# Mutations in an antibody Fv designed against 3-oxoacyl-[acyl-carrier-protein] reductase

The target is 3-oxoacyl-[acyl-carrier-protein] reductase from Moniliophthora roreri: MSESGIALVTGAGQGIGRAIAIQLARDGFDVALNDIPLNSDKLNAVCEEVKSIGRKSAMFLGDVSAEEDVKAMVEGVVKEWGELNVMVANAGIAKYAPITESTPPTLPLFYLPRR

The starting Fv, with each chain numbered sequentially, is: VH: EVQLVESGGGLIQPGGSLRLSCAASGLTLDNLYMSWVRQAPGKGLEWVSVIVTDEKINYADSVKGRFTISRDNSKNTLYLQMNSLRAEDTAVYYCARLGFVSHSWGQGTLVTVSS VL: DIQMTQSPSSLSASVGDRVTITCQASQDIFYALNWYQQKPGKAPKLLIYDASRLHTGVPSRFSGSGSGTDFTFTISSLQPEDIATYYCQQLHSTTSTFGQGTRLEIK

This is the structural model for those sequences.
């Protein structure tokens, strides 16, 4: 069981997304990781790094530029992991929202600037 | 809801040129991971070209230098310009969206290259 | 380019049978693999993405497993409507190559 909850980071294979994923793991989150399939090697390296910190991690490969893809990925994380407490997205402003009854009362939703 | 409609196929002689179009509805093509895939009669699927971003484009070796993928965001349309056509380019050409869950394929347009 | 070797190239099975199709990549593609179903005269339909994740609306008798270079697609109990050709596709590189396909028929 995670100490802080479950986080999802998109664009997590490199740059700011990678840095945030690793910091969330150090803060006690289990971290679900997304990037496009082209970055699967980089994302796998981050996945292993989160695991080496002692947290749970898994890869969700896909282009999530379209809104319906983002929604589906959030739903997939909740289905596989039971909840989602923090989301960092590579496209905007962070916002809290509950997704299911099994989710803590707030879901921080963070959008990173594109690129 | 998402529809991709290819057009521009037809009968052409070797050495000729055609431009295929893929008109999108229910989906804005800007910055999306899009592909052209072809299938010769009775044969398997063959990847032809991909546009990951406007800056990241690639081609199968068999078409490199002869085919050009592009998109026009004002018309929400993906293109495949095919020059120096050969008999082995005869195929149904599909336009495909390769999103996380927003996978869509057009109906295909037939290109026949024959004397 | 990453070569995708799909086996078998054709397969005949009875309704209710377990069907297994394999795909081998020429280099590590991690989980970047899709499985498609294509019926005659139709565009391909995505069944499995990320090697093992079921696309929305796809029946649970379809499954995928594997990572790295060796991948398996399974139909747990073959149904008459599953007659089709099945393809794997790697998406790890910008040259997103397909396996040669497996034609599945009912005895």
């Amino acid at each position: 069981m995670s100490e802080s909850g479950i986080a999802l980071v998109t664009g997590a294979g490199q740059g700011i997304g990678r840095a945030i994923a690793i910091q969330l793991a150090r803060d006690g989150f289990d971290v679900a990781l997304n990037d496009i399939p082209l970055n699967s090697d980089k994302l796998n390296a981050v996945c292993e790094e989160v695991k080496s910190i002692g947290r749970k991690s898994a890869m969700f490969l896909g282009d999530v530029s379209a809104e319906e893809d983002v929604k589906a990925m959030v739903e997939g994380v909740v289905k596989e992991w039971g909840e989602l407490n923090v989301m960092v997205a590579n496209a905007g402003i962070a916002k809290y929202a509950p997704i299911t009854e099994s989710t803590p009362p707030t879901l921080p939703l963070f959008y990173l600037p594109r690129r | 809801e998402v529809q991709l409609v290819e057009s521009g196929g037809g009968l052409i002689q070797p050495g000729g040129s055609l431009r295929l179009s893929c008109a999108a509805s229910g989906l804005t093509l800007d910055n999306l991971y899009m592909s052209w895939v072809r299938q010769a009669p009775g044969k398997g699927l063959e990847w032809v070209s991909v546009i990951v971003t406007d800056e990241k484009i690639n081609y199968a070796d068999s078409v490199k230098g002869r085919f050009t993928i592009s998109r026009d965001n004002s018309k929400n349309t993906l293109y495949l310009q095919m020059n120096s056509l050969r008999a082995e380019d005869t195929a149904v050409y599909y336009c495909a969206r390769l999103g996380f869950v927003s996978h869509s394929w057009g109906q295909g347009t037939l290109v026949t290259v024959s004397s | 380019d990453i070569q995708m070797t799909q086996s078998p190239s054709s397969l005949s099975a009875s309704v209710g049978d377990r069907v297994t199709i394999t795909c081998q990549a020429s280099q590590d593609i991690f989980y970047a693999l899709n499985w498609y179903q294509q019926k005659p005269g139709k565009a391909p339909k995505l069944l499995i993405y990320d090697a093992s994740r079921l696309h929305t609306g796809v029946p649970s008798r379809f499954s995928g497993s594997g990572s790295g270079t060796d991948f398996t697609f399974t139909i747990s109990s073959l149904q008459p409507e599953d007659i089709a050709t099945y393809y794997c596709q790697q998406l790890h590189s910008t040259t997103s190559t397909f396996g040669q396909g497996t034609r599945l028929e009912i005895k």

All structures and binding outcomes here are computed predictions, untested by experiment.

1. The combination heavy Y33W + light D50F + light R53A decreases predicted affinity relative to the starting design, which is retained. Originally, heavy Tyr33 packs against and hydrogen-bonds to target Asp63, light Asp50 bonds to the backbone of target Leu61, and light Arg53 bonds to the backbone of target Met59 and pairs with Glu80. The variant cannot be placed reliably. Removing polar light-chain groups may be responsible, but the mutations' effects are not separable.

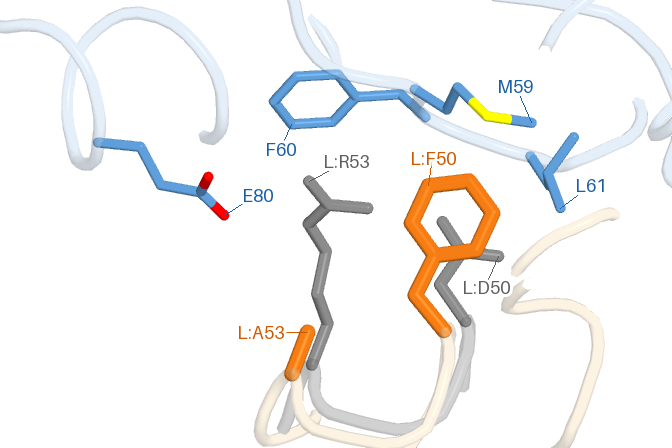
Light D50F + light R53A laid onto the earlier pose near target Met59, Phe60, Leu61 and Glu80, with old side chains gray, new ones orange and target residues blue. In every panel, a dashed line is a polar contact in that particular model; some don't hold up in repeat predictions, and the text doesn't count them.

2. According to the prediction, the light F30Y variant binds about as well as the best design so far, and it is not kept. Either ring lies against target Ser40, Asp41 and Asn44, so the added hydroxyl appears to contribute little.

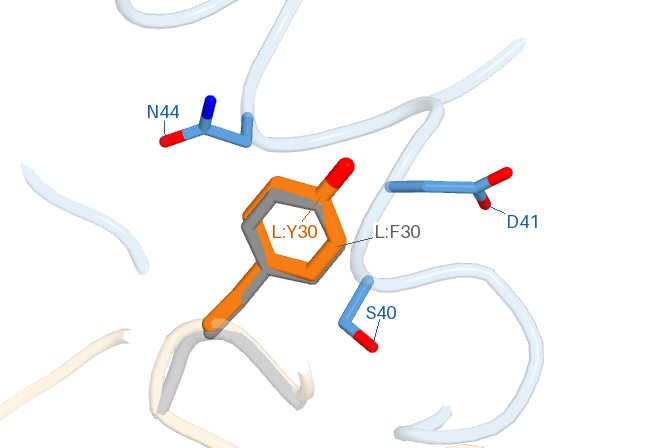
Light F30Y beside target Ser40, Asp41 and Asn44.

3. The predicted effect of light T94E on binding is neutral, and threonine stays. Both side chains rest on target Leu38, whose hydrocarbon side chain offers the new charge no partner.

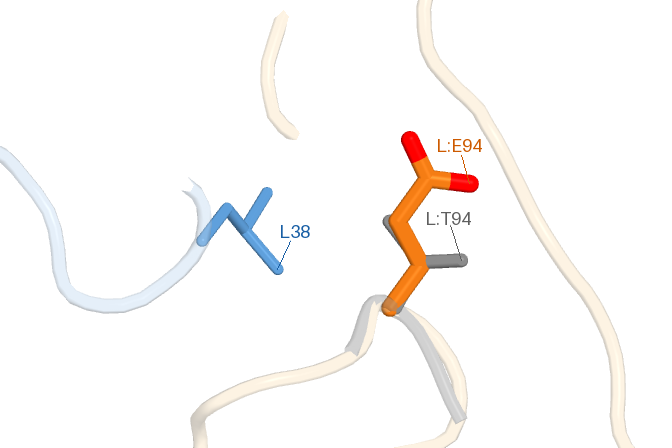
Light T94E beside target Leu38.

4. Heavy R97I greatly decreases predicted affinity and is rejected. In CDR-H3, heavy Arg97 forms salt bridges with target Asp63 and Asp69, whereas the variant has no dependable binding geometry. This acidic patch probably needs the positive charge and reach that isoleucine lacks.

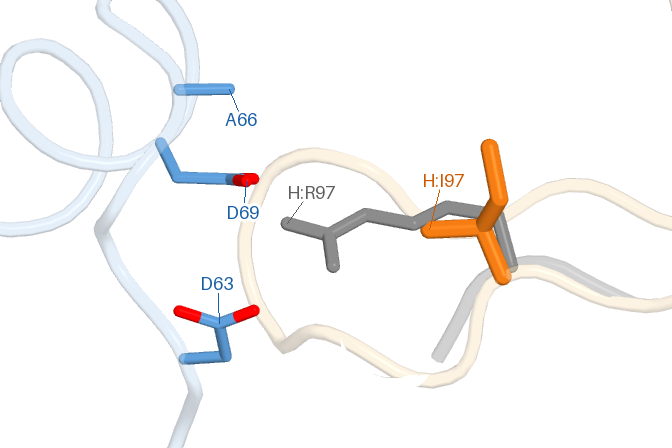
Heavy R97I laid onto the earlier pose near target Asp63, Ala66 and Asp69.

5. The heavy R97Y + heavy V101H + light R53F variant is predicted to bind worse than the best design so far and is dropped. It removes the arginines that pair with target Asp63, Asp69 and Glu80, and replaces a valine lying against target Asp69 and Ala72. Its placement is uncertain. Lost charge pairing would agree with round 4, although no single mutation can be blamed.

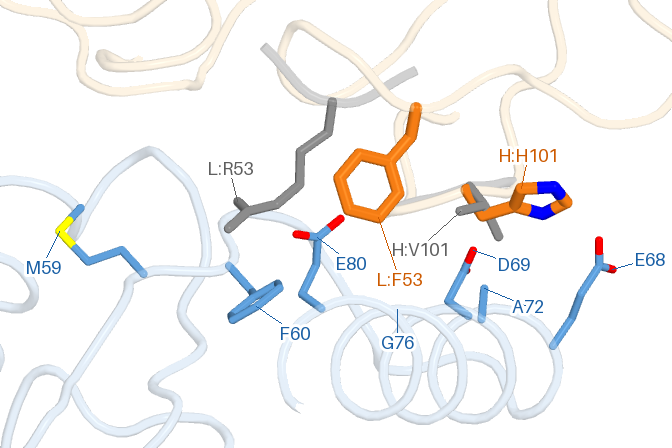
Heavy V101H + light R53F near target Phe60, Asp69, Ala72 and Glu80.

6. Judged against the best design so far, heavy L98F is neutral for computed binding and is not adopted. Heavy Leu98 only grazes target Asp63, and phenylalanine finds no lasting contact. Hydrogen bonds from heavy Tyr33 to target Asp63 and from light His92 to target Ser40 disappear, suggesting that neither is essential.

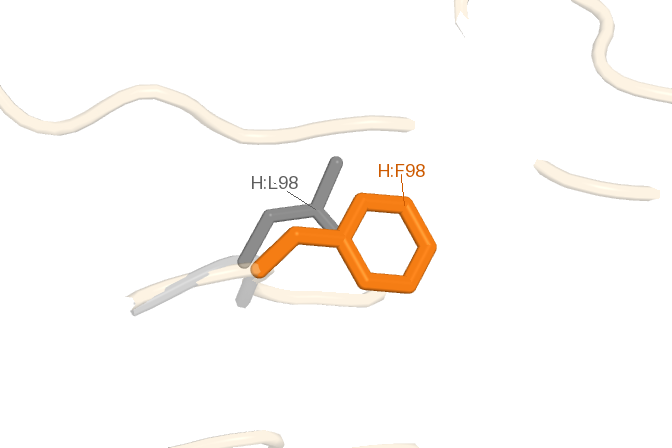
Heavy L98F, with no target residue close enough to be drawn.

7. Heavy L32K + heavy V101A + light L91G leaves predicted affinity essentially unaltered and is set aside. Heavy Lys32 extends leucine's contact with target Ser65 to Ala66. Heavy Ala101 loses valine's packing but preserves the backbone hydrogen bond to target Asp69. Light Gly91 only brushes target Pro37, where leucine packs, and heavy Phe100 leaves target Leu61. These changes may be minor or may cancel.

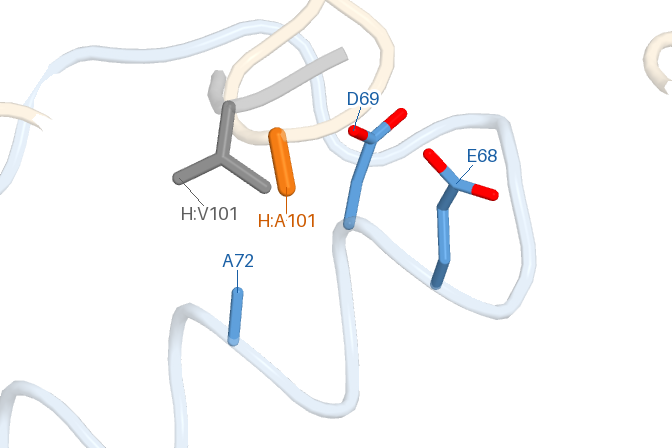
Heavy V101A beside target Glu68, Asp69 and Ala72.

8. The heavy V52I variant is expected to bind much like the best design so far, so valine remains. The longer CDR-H2 side chain trades a faint contact with target Ile36 for packing against Leu38, apparently too small a gain to matter.

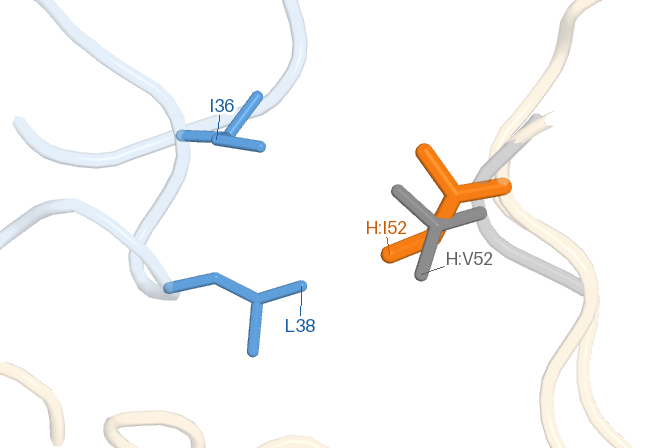
Heavy V52I beside target Ile36 and Leu38.

9. The effect of light H92Y on predicted binding is a large improvement, and it is carried forward. In CDR-L3, histidine hydrogen-bonds to target Ser40 and touches Asp41. Tyrosine makes a backbone hydrogen bond with target Ser40, bonds to Asp41, and packs against Ser40 and Leu61. The Fv shifts, bringing heavy Tyr33 onto target Ile36 and Pro37 and heavy Val52 onto Ile36. Heavy Tyr33 gives up its bond to target Asp63, and heavy Phe100 leaves target Leu61 and Val64. A larger ring with a polar tip plausibly suits this mixed polar and hydrophobic surface.

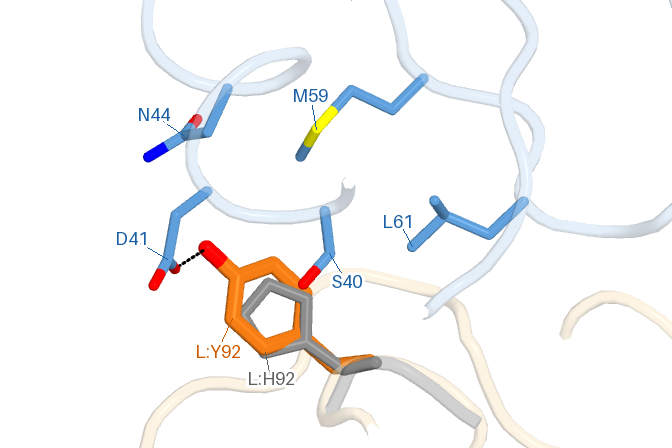
Light H92Y near target Ser40, Asp41 and Leu61, with the old binder laid onto the new pose.

10. Heavy V101I + heavy S102R + light R53Y sharply decreases predicted affinity and is discarded. In the best design so far, heavy Val101 and Ser102 touch target Glu68 and hydrogen-bond to Asp69, while light Arg53 bonds to the backbone of target Gly76. No reliable arrangement emerges for the variant. Larger residues may crowd this target helix, even when one brings a complementary charge.

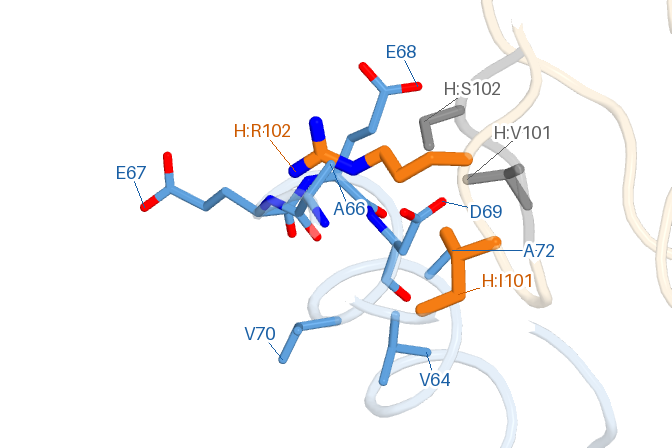
Heavy V101I + heavy S102R laid onto the earlier pose near target Glu68, Asp69 and Ala72.

11. According to the prediction, the light Y92Q variant binds far worse than the best design so far, and tyrosine stays. Glutamine hydrogen-bonds to target Ser40 but loses the bond to Asp41 and the ring's packing against Ser40 and Leu61. Several contacts elsewhere revert to the starting pattern. A bond to target Ser40 alone thus seems insufficient to hold the shifted arrangement.

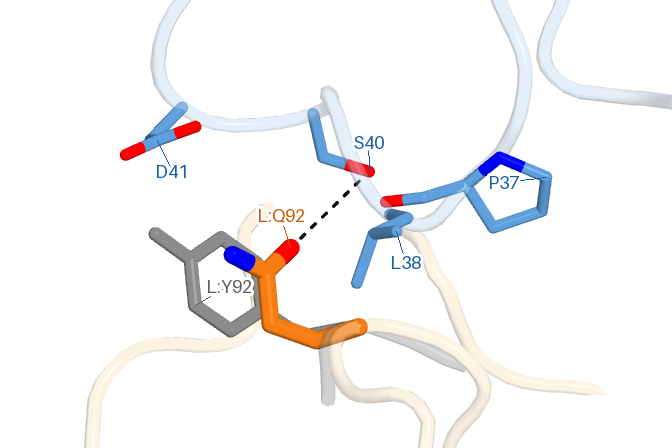
Light Y92Q near target Pro37, Leu38, Ser40 and Asp41, with the old binder laid onto the new pose.

12. The modelled effect of heavy F100W + heavy V101H + light Y92L is a large reduction in binding, and none is kept. Heavy Trp100 retains phenylalanine's packing against target Asp69, Ala72 and Met73, exchanging Gly62 for Phe60 and Val64. Heavy His101 keeps the backbone bond to target Asp69. Light Leu92 merely touches target Ser40, without tyrosine's hydrogen bonds. Given round 11, losing that tyrosine could suffice, leaving the heavy-chain effects unresolved.

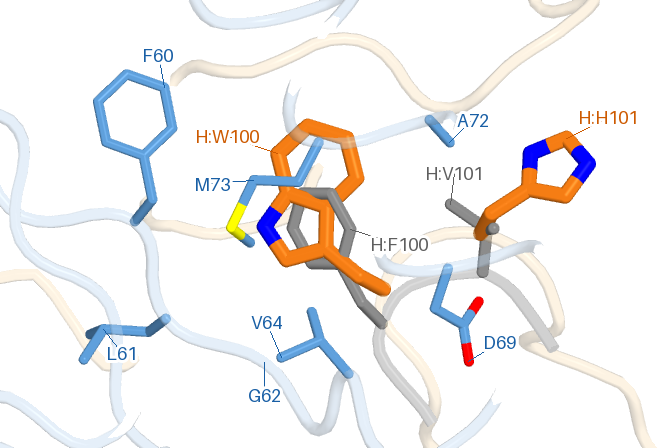
Heavy F100W + heavy V101H near target Phe60, Val64, Asp69, Ala72 and Met73.

13. Heavy S102L greatly decreases computed affinity and is rejected. Heavy Ser102 engages target Asp69 through backbone and side-chain hydrogen bonds, whereas the leucine variant has no trustworthy placement. Leucine lacks the hydroxyl and adds bulk, so a small polar residue appears preferable, consistent with round 10.

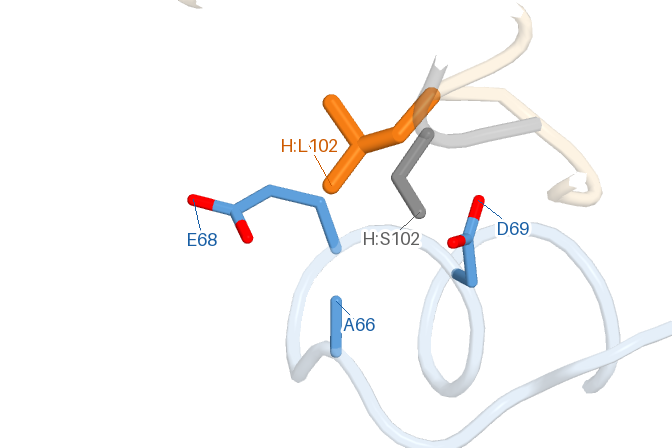
Heavy S102L beside target Ala66, Glu68 and Asp69.

14. The light Y31K variant is predicted to bind better than the best design so far and replaces it. In CDR-L1, light Tyr31 has no persistent target contact, whereas lysine just reaches target Glu80. Heavy Arg97 loses some packing against target Asp63. Attraction between lysine and glutamate is a reasonable explanation, though so slight a contact cannot establish it.

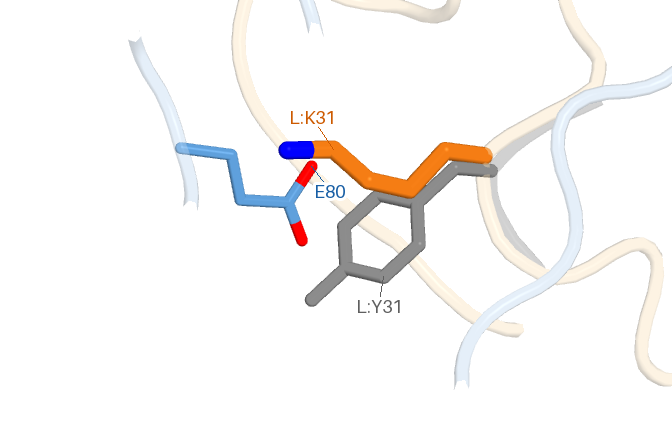
Light Y31K near target Glu80.

15. The predicted effect of light F30L + light D50E + light Y92K is a large reduction in binding, and the variant is dropped. Light residue 30 moves from target Met59 to Ser40, Asp41 and Asn44. Light Asp50 sits near the like-charged target Glu80, whereas glutamate contacts target Phe60 and bonds to the Leu61 backbone. Light Lys92 forms a salt bridge with target Asp41 but loses tyrosine's contacts with Ser40, Met59 and Leu61. The new contacts seemingly cannot replace the ring, although the other mutations may share the cost.

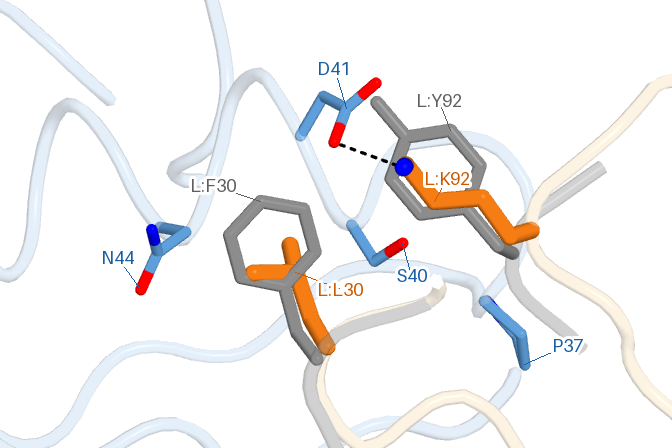
Light Y92K + light F30L near target Ser40, Asp41 and Asn44, with the old binder laid onto the new pose.

16. Light Y49T decreases predicted affinity and is not retained. This framework tyrosine lies against target Ala72, while the shorter threonine makes no stable contact. Light Arg53 moves onto target Ala72 and pairs with Glu75, apparently without compensating for the missing ring.

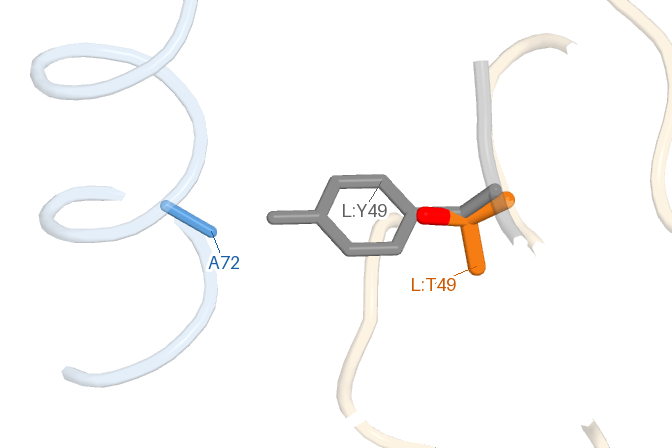
Light Y49T near target Ala72.

17. According to the prediction, heavy F100Y + light A32I + light L91R binds better than the best design so far, and all three are adopted. Heavy Tyr100 preserves phenylalanine's contacts, including the backbone pairing with target Asp63. Light Ile32 packs against target Leu61, which alanine scarcely reaches, while light Arg91, like leucine, only skims target Pro37 and Leu61. Elsewhere, light Lys31 meets target Phe60, light Arg53 meets target Lys79, and light His55 hydrogen-bonds to target Glu68. Fuller hydrophobic packing may help, but no mutation can be credited individually.

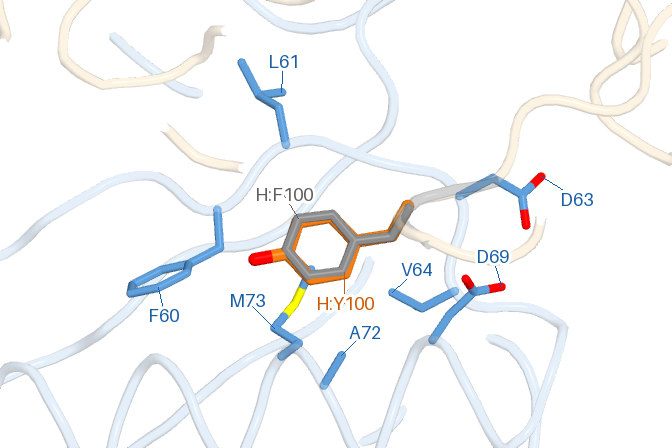
Heavy F100Y near target Asp63, Asp69, Ala72 and Met73.

The best design overall carries heavy F100Y + light Y31K + light A32I + light L91R + light H92Y and has a confidently modelled interface. It is predicted to bind far better than the start: VH: EVQLVESGGGLIQPGGSLRLSCAASGLTLDNLYMSWVRQAPGKGLEWVSVIVTDEKINYADSVKGRFTISRDNSKNTLYLQMNSLRAEDTAVYYCARLGYVSHSWGQGTLVTVSS VL: DIQMTQSPSSLSASVGDRVTITCQASQDIFKILNWYQQKPGKAPKLLIYDASRLHTGVPSRFSGSGSGTDFTFTISSLQPEDIATYYCQQRYSTTSTFGQGTRLEIK

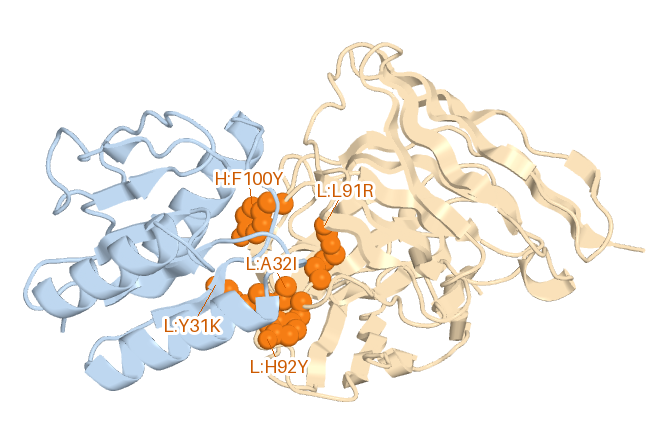
The whole final complex, with the target pale blue, the binder pale orange and side chains that differ from the start as orange spheres.

Against this target, the predictions favor a CDR-H3 that satisfies the acidic pair Asp63 and Asp69. Heavy Arg97 supplies the positive charge, and heavy Ser102 a small hydrogen-bonding side chain. Phenylalanine or tyrosine at heavy position 100 covers target Gly62, Ala72 and Met73, while heavy position 101 adds a backbone hydrogen bond to target Asp69.

In the light chain, the clearest preference is Tyr92, which combines hydrogen bonds to target Ser40 and Asp41 with packing against Met59 and Leu61. The predictions also favor light Tyr49 against target Ala72, and light Lys31, which forms a salt bridge with target Glu80 in the final model. Hydrophobic light Ile32 against target Leu61 is supported only as part of a combination.

The changes to avoid are hydrophobic replacements for heavy Arg97 or Ser102, a short side chain at light position 49, and loss of light Tyr92, even for a residue that offers a salt bridge. The single mutations tried at light positions 30 and 94 and heavy positions 52 and 98 bring no predicted gain.